Substitutions in a minibinder against a bdelloid DUF2891 domain-containing protein

The binder covers a largely helical surface of its target, a DUF2891 domain-containing protein from Bdelloidea, where aromatic and aliphatic patches lie among charged side chains. It is an 89-residue minibinder that meets this surface with five helices and an N-terminal loop. All structures are predicted, and each effect comes from comparing modelled interfaces rather than from measurement.

Target sequence: MYRRFASLALSCVHREYPNKIAHVLVSDSDAQPPRQLTPAFYGCFDWHSAVHGHWLLARLARIDTTLAAECREALGKSFTKEKLLDEVKYISSDQRQTFERPYGLAWFLQLATELDEWAQEEKEITAEKRI

Starting binder sequence: MSEEISLEEAAEALLKVLVDDEEFKEAVEELMKLIEEKDPSELSEAAVKVFAEQFSDFDKEDIEVLKEMMSYSFERMLVAFEKAKKKFQ

Predicted complex (target, then binder):
Amino acid sequence: MYRRFASLALSCVHREYPNKIAHVLVSDSDAQPPRQLTPAFYGCFDWHSAVHGHWLLARLARIDTTLAAECREALGKSFTKEKLLDEVKYISSDQRQTFERPYGLAWFLQLATELDEWAQEEKEITAEKRI
Amino acid sequence: MSEEISLEEAAEALLKVLVDDEEFKEAVEELMKLIEEKDPSELSEAAVKVFAEQFSDFDKEDIEVLKEMMSYSFERMLVAFEKAKKKFQ
Repeated sequence: MYRRFASLALSCVHREYPNKIAHVLVSDSDAQPPRQLTPAFYGCFDWHSAVHGHWLLARLARIDTTLAAECREALGKSFTKEKLLDEVKYISSDQRQTFERPYGLAWFLQLATELDEWAQEEKEITAEKRI
Repeated sequence: MSEEISLEEAAEALLKVLVDDEEFKEAVEELMKLIEEKDPSELSEAAVKVFAEQFSDFDKEDIEVLKEMMSYSFERMLVAFEKAKKKFQ
């Protein structure tokens, strides 16, 4: 079952089309392909579904070690310094105040929480935490 | 080629977005109040429904497993958000 879910997310998180962009256009620069506007979260049809898919990959990597390598590889393609800097710039701009509220925000926070917990878990393992 | 970042760096980048913009921070705080008022199972059900709309062919067992996986307690999200506020404010 977990492998089916991983396959589902892996099939879409980097598949740009079909796509639905719902944002305010202030200039021509806002009329770009999804991967130019939100380079970390451009797959799975729309922004919040791309966030969902990335959360699912992170969750599966933590709970099923047989999937961890595949899921981490896909996450690494999305989570690069340049892509996240561009993503943050897009989300933080003044004309994006209503972008993906409230469900996108919930999933965005849930993804961030998952990654934070996973990072902390890996630190504890590396420190050879004794039981 | 773009440089991959660590899980910690990725988490920090995402969390920093949430705490750096006053209007965005206010929206998150309003969302956290809404989450406090709802049964966690109701939030999981709603989240699964939105997710499932993007992926056809989920059967009943798939939906129940997904709900369990998506069941996030308000406390875990609040801890992460408060940690980020302290770190980046």

Each design is made from the parent, the best binder up to that point, and is compared with it.

Design 1 carries D62N and V65A in helix 4, and what the pair is predicted to do to binding is weaken it greatly. Binder Asp62 forms a salt bridge with target Arg4, whereas neutral Asn62 keeps only the packing against target Phe5. Binder Ala65 still meets Phe5 and also touches target Met1. The lost charge pair is a plausible cause, although the two substitutions are not separated here.

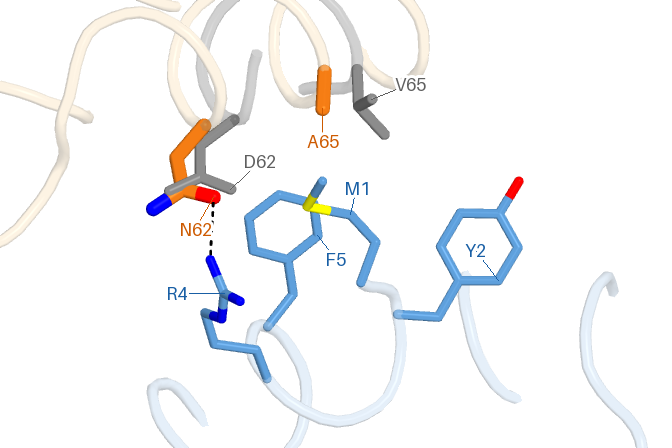
D62N and V65A beside target Met1, Tyr2, Arg4 and Phe5, with old side chains in gray, new ones in orange and target residues in blue. In every panel, a dashed line is a polar contact in that particular model; the text counts only contacts that most of the models share.

Design 2 combines L14F in helix 1 with E23A in helix 2, and little effect on affinity is expected. Binder Leu14 rests on target Phe108, Leu111 and Ala112. The larger phenylalanine gives up Leu111 but reaches target Phe41, Phe79, Leu84 and Leu115, suggesting that this hydrophobic pocket has room for a ring. Binder Ala23 cannot make the glutamate's hydrogen bond to target Gln97. The parent is retained.

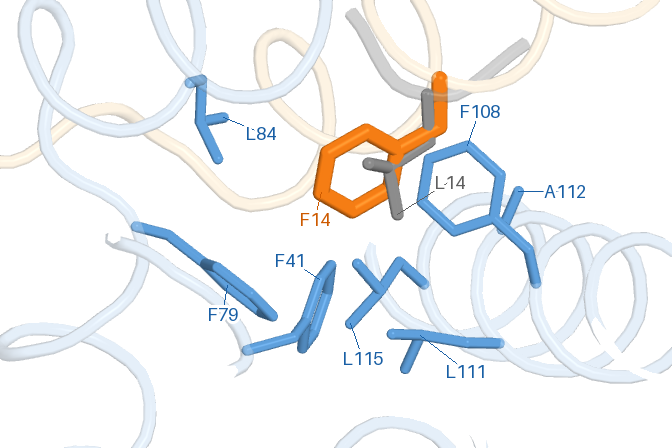
L14F among target Phe41, Phe79, Leu84, Phe108, Leu111, Ala112 and Leu115.

Design 3, with A13K and L14D in helix 1 and Q54G in helix 3, is predicted to be far less able to bind. In the parent, binder Ala13 touches target Leu84, and binder Gln54 lies against target Phe45 and Ser49. The variant cannot be placed reliably on the target, so its contacts are unknown. Burying aspartate in the pocket around binder position 14 is probably costly, and glycine may also destabilize helix 3.

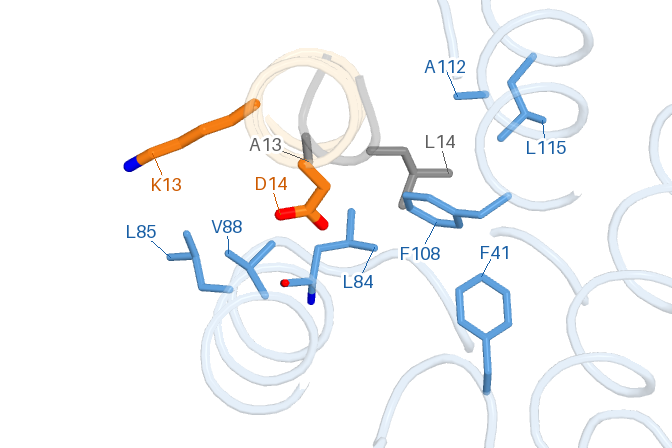
L14D and A13K with nearby target residues, including Leu84, Val88 and Phe108.

Design 4 introduces L7F and A11I in helix 1, and modelling places it far below the parent. Binder Leu7 originally contacts target Trp118 and Ala119, while binder Ala11 sits against target Leu115 and Asp116. No dependable arrangement emerges for the new complex. Both substitutions add hydrophobic bulk, so crowding between closely apposed helices is a reasonable inference.

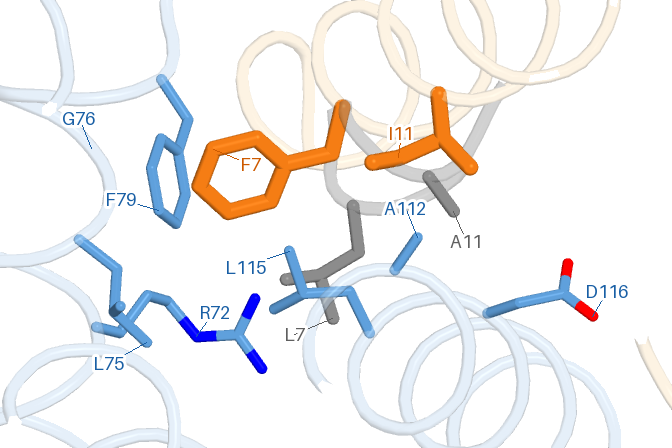
L7F and A11I with target residues including Phe79, Leu115 and Asp116.

In design 5, grafting L7D, Q54K and E61Q onto the parent greatly loosens its predicted grip. The model again fails to settle on a binding mode. Binder Glu61, in helix 4, has no consistent partner in the parent, which directs suspicion toward the other sites. Aspartate seems a poor replacement for leucine beside target Trp118, though the lysine introduced near target Phe45 and Ser49 may contribute.

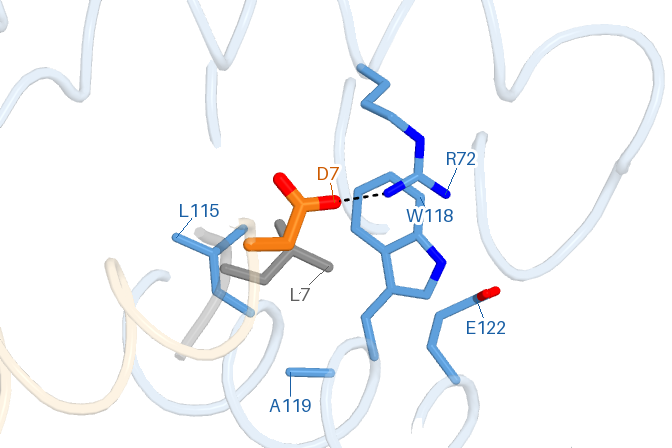
L7D near target Arg72, Leu115, Trp118, Ala119 and Glu122.

In design 6, L18Y and E23W leave the computed hold on the target looser than the parent's. Binder Leu18, in helix 1, packs against target Phe108 and Leu109, but tyrosine finds no lasting contact. Binder Trp23 spreads across target Ile91, Ser92, Arg96, Gln97 and Arg101, exchanging the hydrogen bond to Gln97 for one to the Ser92 backbone. This broader contact apparently does not repay the lost leucine packing.

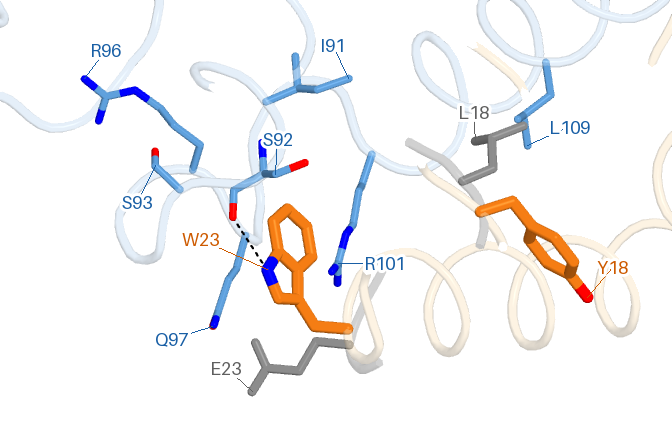
E23W and L18Y with target residues including Ile91, Ser92, Gln97 and Leu109.

Design 7 brings together I5F, A11Y and Y72K, whose predicted effect is to weaken binding sharply. In the parent's N-terminal loop, Ile5 makes a backbone hydrogen bond with target Phe79 and nestles against Phe79, Lys81 and Leu84. Binder Tyr72, in the loop before helix 5, contacts target Trp55 and Gln110 and hydrogen-bonds to target Glu114. With no trustworthy model of the variant, crowding at positions 5 and 11 cannot be distinguished from loss of the ring at 72.

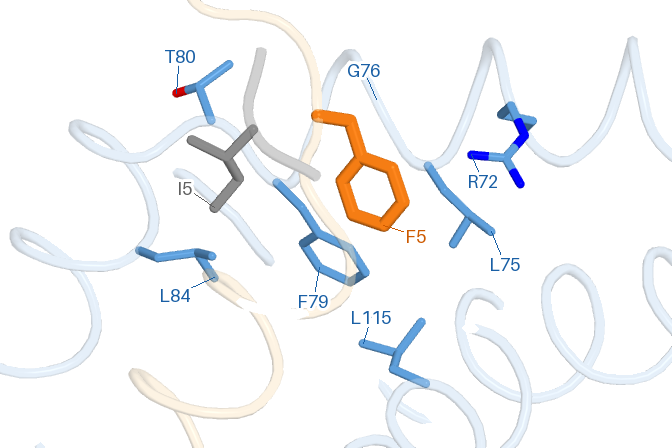
I5F with target residues including Gly76, Phe79, Thr80 and Leu84.

Design 8 contains E3D, A11Y and F55Y, and the expected effect on affinity is strongly detrimental. Binder Tyr11 keeps the alanine's partners and adds target Ala112, which binder Leu15 loses. In helix 3, Tyr55 retains the phenylalanine's contacts with target Leu8 and Cys12. The clearest damage is in the N-terminal loop, where binder residues 3 and 5 lose their backbone hydrogen bonds to target Lys81 and Phe79. Either the aspartate itself or bulk at position 11 could displace this loop.

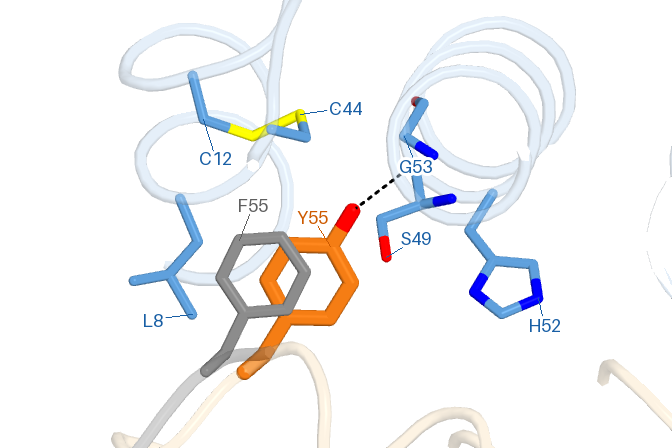
F55Y among target Leu8, Cys12, Cys44, Ser49, His52 and Gly53.

Design 9, the variant with L7V, V65A and K83R, is expected to bind about as well as the parent, which remains the starting binder. Binder Val7 preserves contact with target Trp118 and Ala119 and adds Leu115. In helix 5, Arg83 maintains the lysine's salt bridge to target Asp116. Since V65A is tolerated in this company, D62N becomes the likelier source of the loss in design 1.

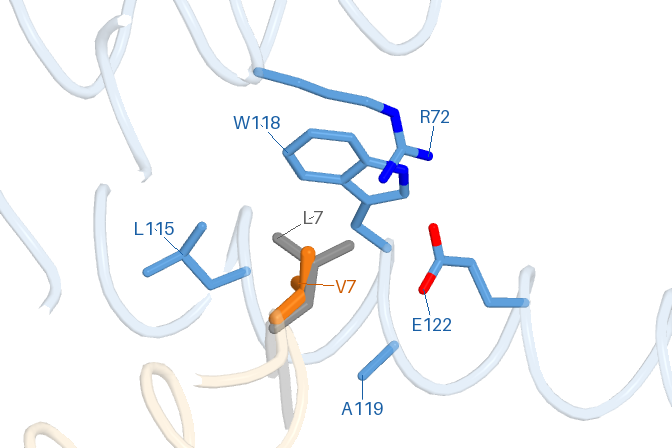
L7V near target Arg72, Leu115, Trp118, Ala119 and Glu122.

Design 10 carries E4R, Q54D and S73T, and its predicted binding places it far above the parent. In the N-terminal loop, binder Glu4 merely touches target Gly76. Arginine adds a salt bridge to target Glu73, a hydrogen bond to the Gly76 backbone and packing against target Lys77, so a positive charge appears to suit this site. Binder Asp54 now lies against target His48 and bonds through its backbone to target Ser49. In helix 5, Thr73 hydrogen-bonds to target Gln110, where serine had no stable partner. Binder Glu23 loses its bond to target Gln97. The gain cannot be assigned to one substitution, and all three pass into the new parent.

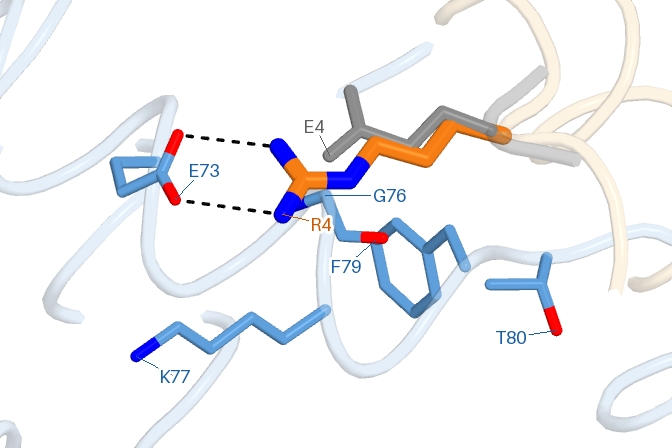
E4R beside target Glu73, Gly76, Lys77, Phe79 and Thr80.

In design 11, adding S2N and K83R to this parent leaves its modelled grip essentially unchanged. Binder Ser2 hydrogen-bonds to the backbone of target Lys81 and Glu82, while asparagine bonds to target Thr80 instead, apparently an even exchange. Binder Arg83 again pairs with target Asp116. Neither substitution is kept.

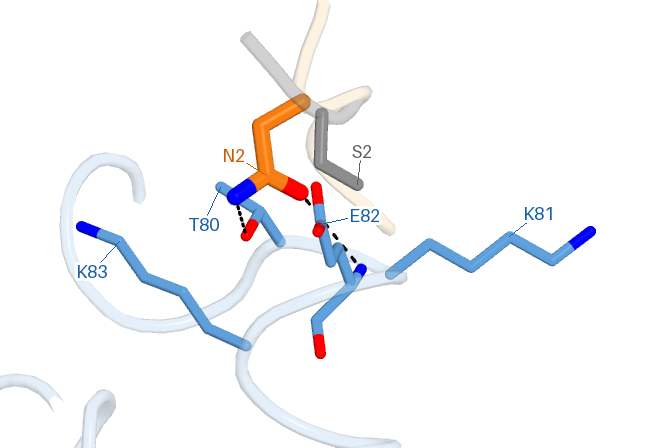
S2N beside target Thr80, Lys81, Glu82 and Lys83.

In design 12, F55L and K83F leave the predicted hold much looser. The parent's Phe55 fills a pocket lined by target Ala9, Cys12, Cys44, Ser49, His52, Gly53 and Leu56. The smaller leucine only grazes its walls, and neighbouring binder Asp54 loses its contacts with target His48 and Ser49. Binder Phe83 forfeits the salt bridge to target Asp116 and finds no steady replacement. An underfilled pocket and a missing charge may both matter.

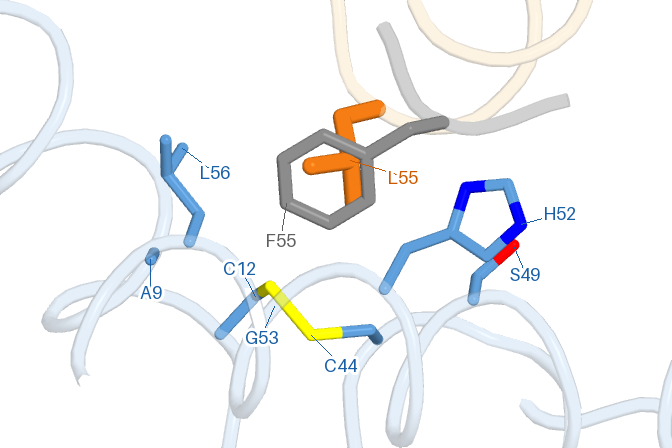
F55L among target Ala9, Cys12, Cys44, Ser49, His52, Gly53 and Leu56.

Design 13 combines E8D, F24W and V65A, and what they do to computed binding is weaken it. In helix 1, Asp8 keeps the salt bridge to target Lys123 but lies near target Asp116, where it may be repelled. In helix 2, Phe24 contacts target Leu105, Ala106 and Leu109, whereas tryptophan shifts to Ile91, Leu105 and Phe108. Binder Ala65 loses the valine's contact with target Tyr2, and a salt bridge between binder Asp21 and target Arg101 also disappears. No single cause stands out.

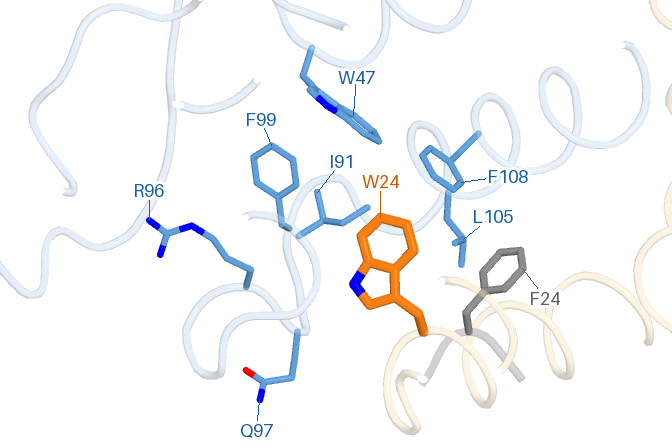
F24W with target residues including Ile91, Leu105 and Phe108.

Design 14 introduces I5L and D62E, and the expected effect on affinity is beneficial. Binder Leu5 retains the isoleucine's packing and backbone bond to target Phe79 while also reaching target Thr80. Binder Glu62 conserves the salt bridge to target Arg4, and its longer side chain adds contact with target Met1. Elsewhere, binder Asp54 gains contact with target His52. The pair seems to refine the fit while preserving the chemistry, and both substitutions are carried forward.

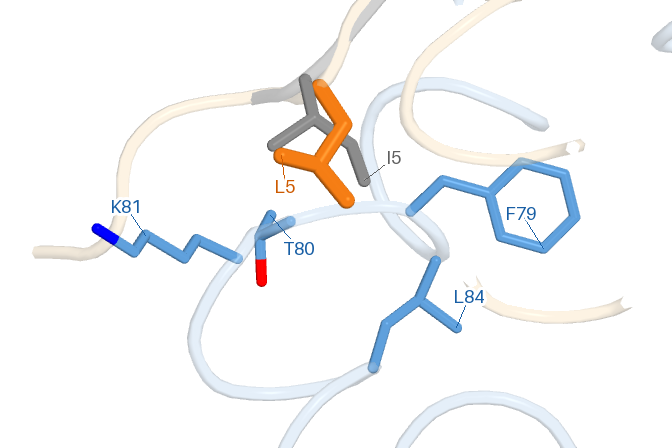
I5L beside target Phe79, Thr80, Lys81 and Leu84.

Design 15, with L14M and D21N, is predicted to be less able to bind than the updated parent. Binder Met14 touches the same target residues as leucine, namely Phe108, Leu111 and Ala112. In the loop after helix 1, Asn21 loses the aspartate's salt bridge to target Arg101 and only brushes target Ser92. The missing charge is the more visible explanation, although packing around binder Leu18 and Phe24 also shifts.

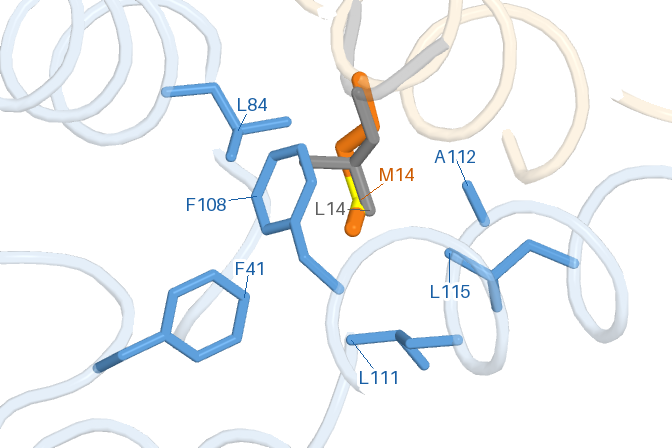
L14M among target Phe41, Leu84, Phe108, Leu111, Ala112 and Leu115.

Design 16 contains E23S, A47D and A80V, and the calculation puts it far below the parent. Binder position 23 is marginal to the interface before and after. In helix 3, Asp47 presses a charge against target Trp107, which alanine scarcely reaches. In helix 5, Val80 adds target Asp116 to the alanine's contact with Thr113. Binder Asp54 also leaves target His48 and comes close to target Asp46. Poorly placed negative charge may explain the loss, but crowding by valine is not excluded.

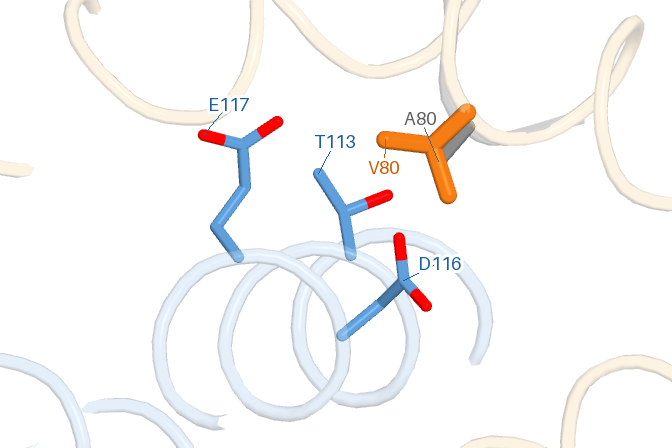
A80V beside target Thr113, Asp116 and Glu117.

In design 17, grafting L5F and A11V onto the parent greatly loosens its predicted grip. Of the leucine's partners, binder Phe5 keeps only target Phe79, and without the backbone hydrogen bond. Binder Val11 still meets target Leu115 and Asp116. Binder Glu3 loses its backbone bond to target Lys81, and binder Arg4 its salt bridge to target Glu73. Extra bulk at either substituted site may pry the loop away.

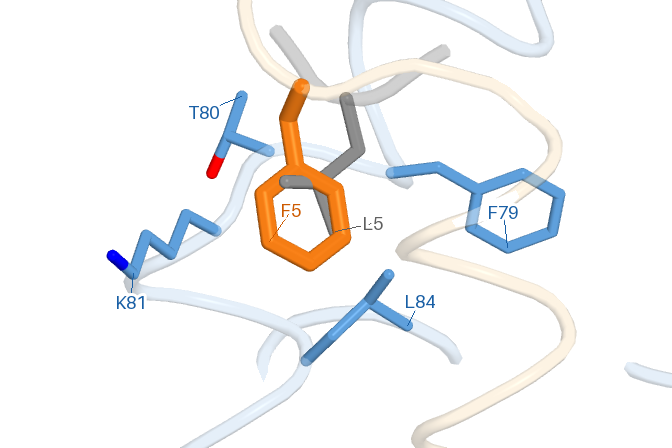
L5F beside target Phe79, Thr80, Lys81 and Leu84.

The best binder overall is design 14, which carries E4R, I5L, Q54D, D62E and S73T. Its interface is modelled with confidence, and it is predicted to bind far better than the starting binder.

Final binder sequence: MSERLSLEEAAEALLKVLVDDEEFKEAVEELMKLIEEKDPSELSEAAVKVFAEDFSDFDKEEIEVLKEMMSYTFERMLVAFEKAKKKFQ

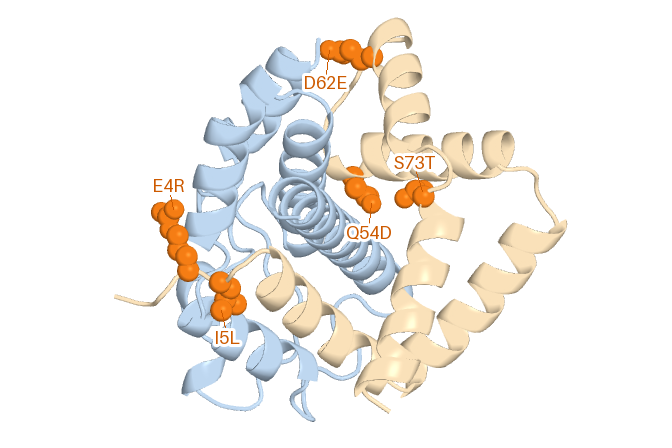
The final complex, with the target in pale blue, the binder in pale orange and side chains that differ from the start as orange spheres.

Against this target, the predictions favor an N-terminal loop whose backbone pairs with target Phe79 and Lys81, with arginine at binder position 4 facing target Glu73 and leucine at 5. Along helix 1 they favor aliphatic residues at 7 and 18, alanine at 11, and leucine or phenylalanine at 14, covering the target helix that carries Phe108, Leu115 and Trp118. Phenylalanine is preferred at binder position 24, against target Leu105, and at 55, in the pocket by target Cys12 and His52. Around this core, the favored binder offers acidic residues at 21 and 62 to target Arg101 and Arg4, lysine or arginine at 83 to target Asp116, aspartate at 54 to target His48 and His52, and threonine at 73 to target Gln110.

The predictions disfavor enlarging binder position 11, placing a ring at 5, 7 or 18, putting aspartate against hydrophobic surface at 7, 14 or 47, shrinking 55, and removing the charge at 21, 62 or 83. Because every design changes several residues together, each of these preferences remains an inference.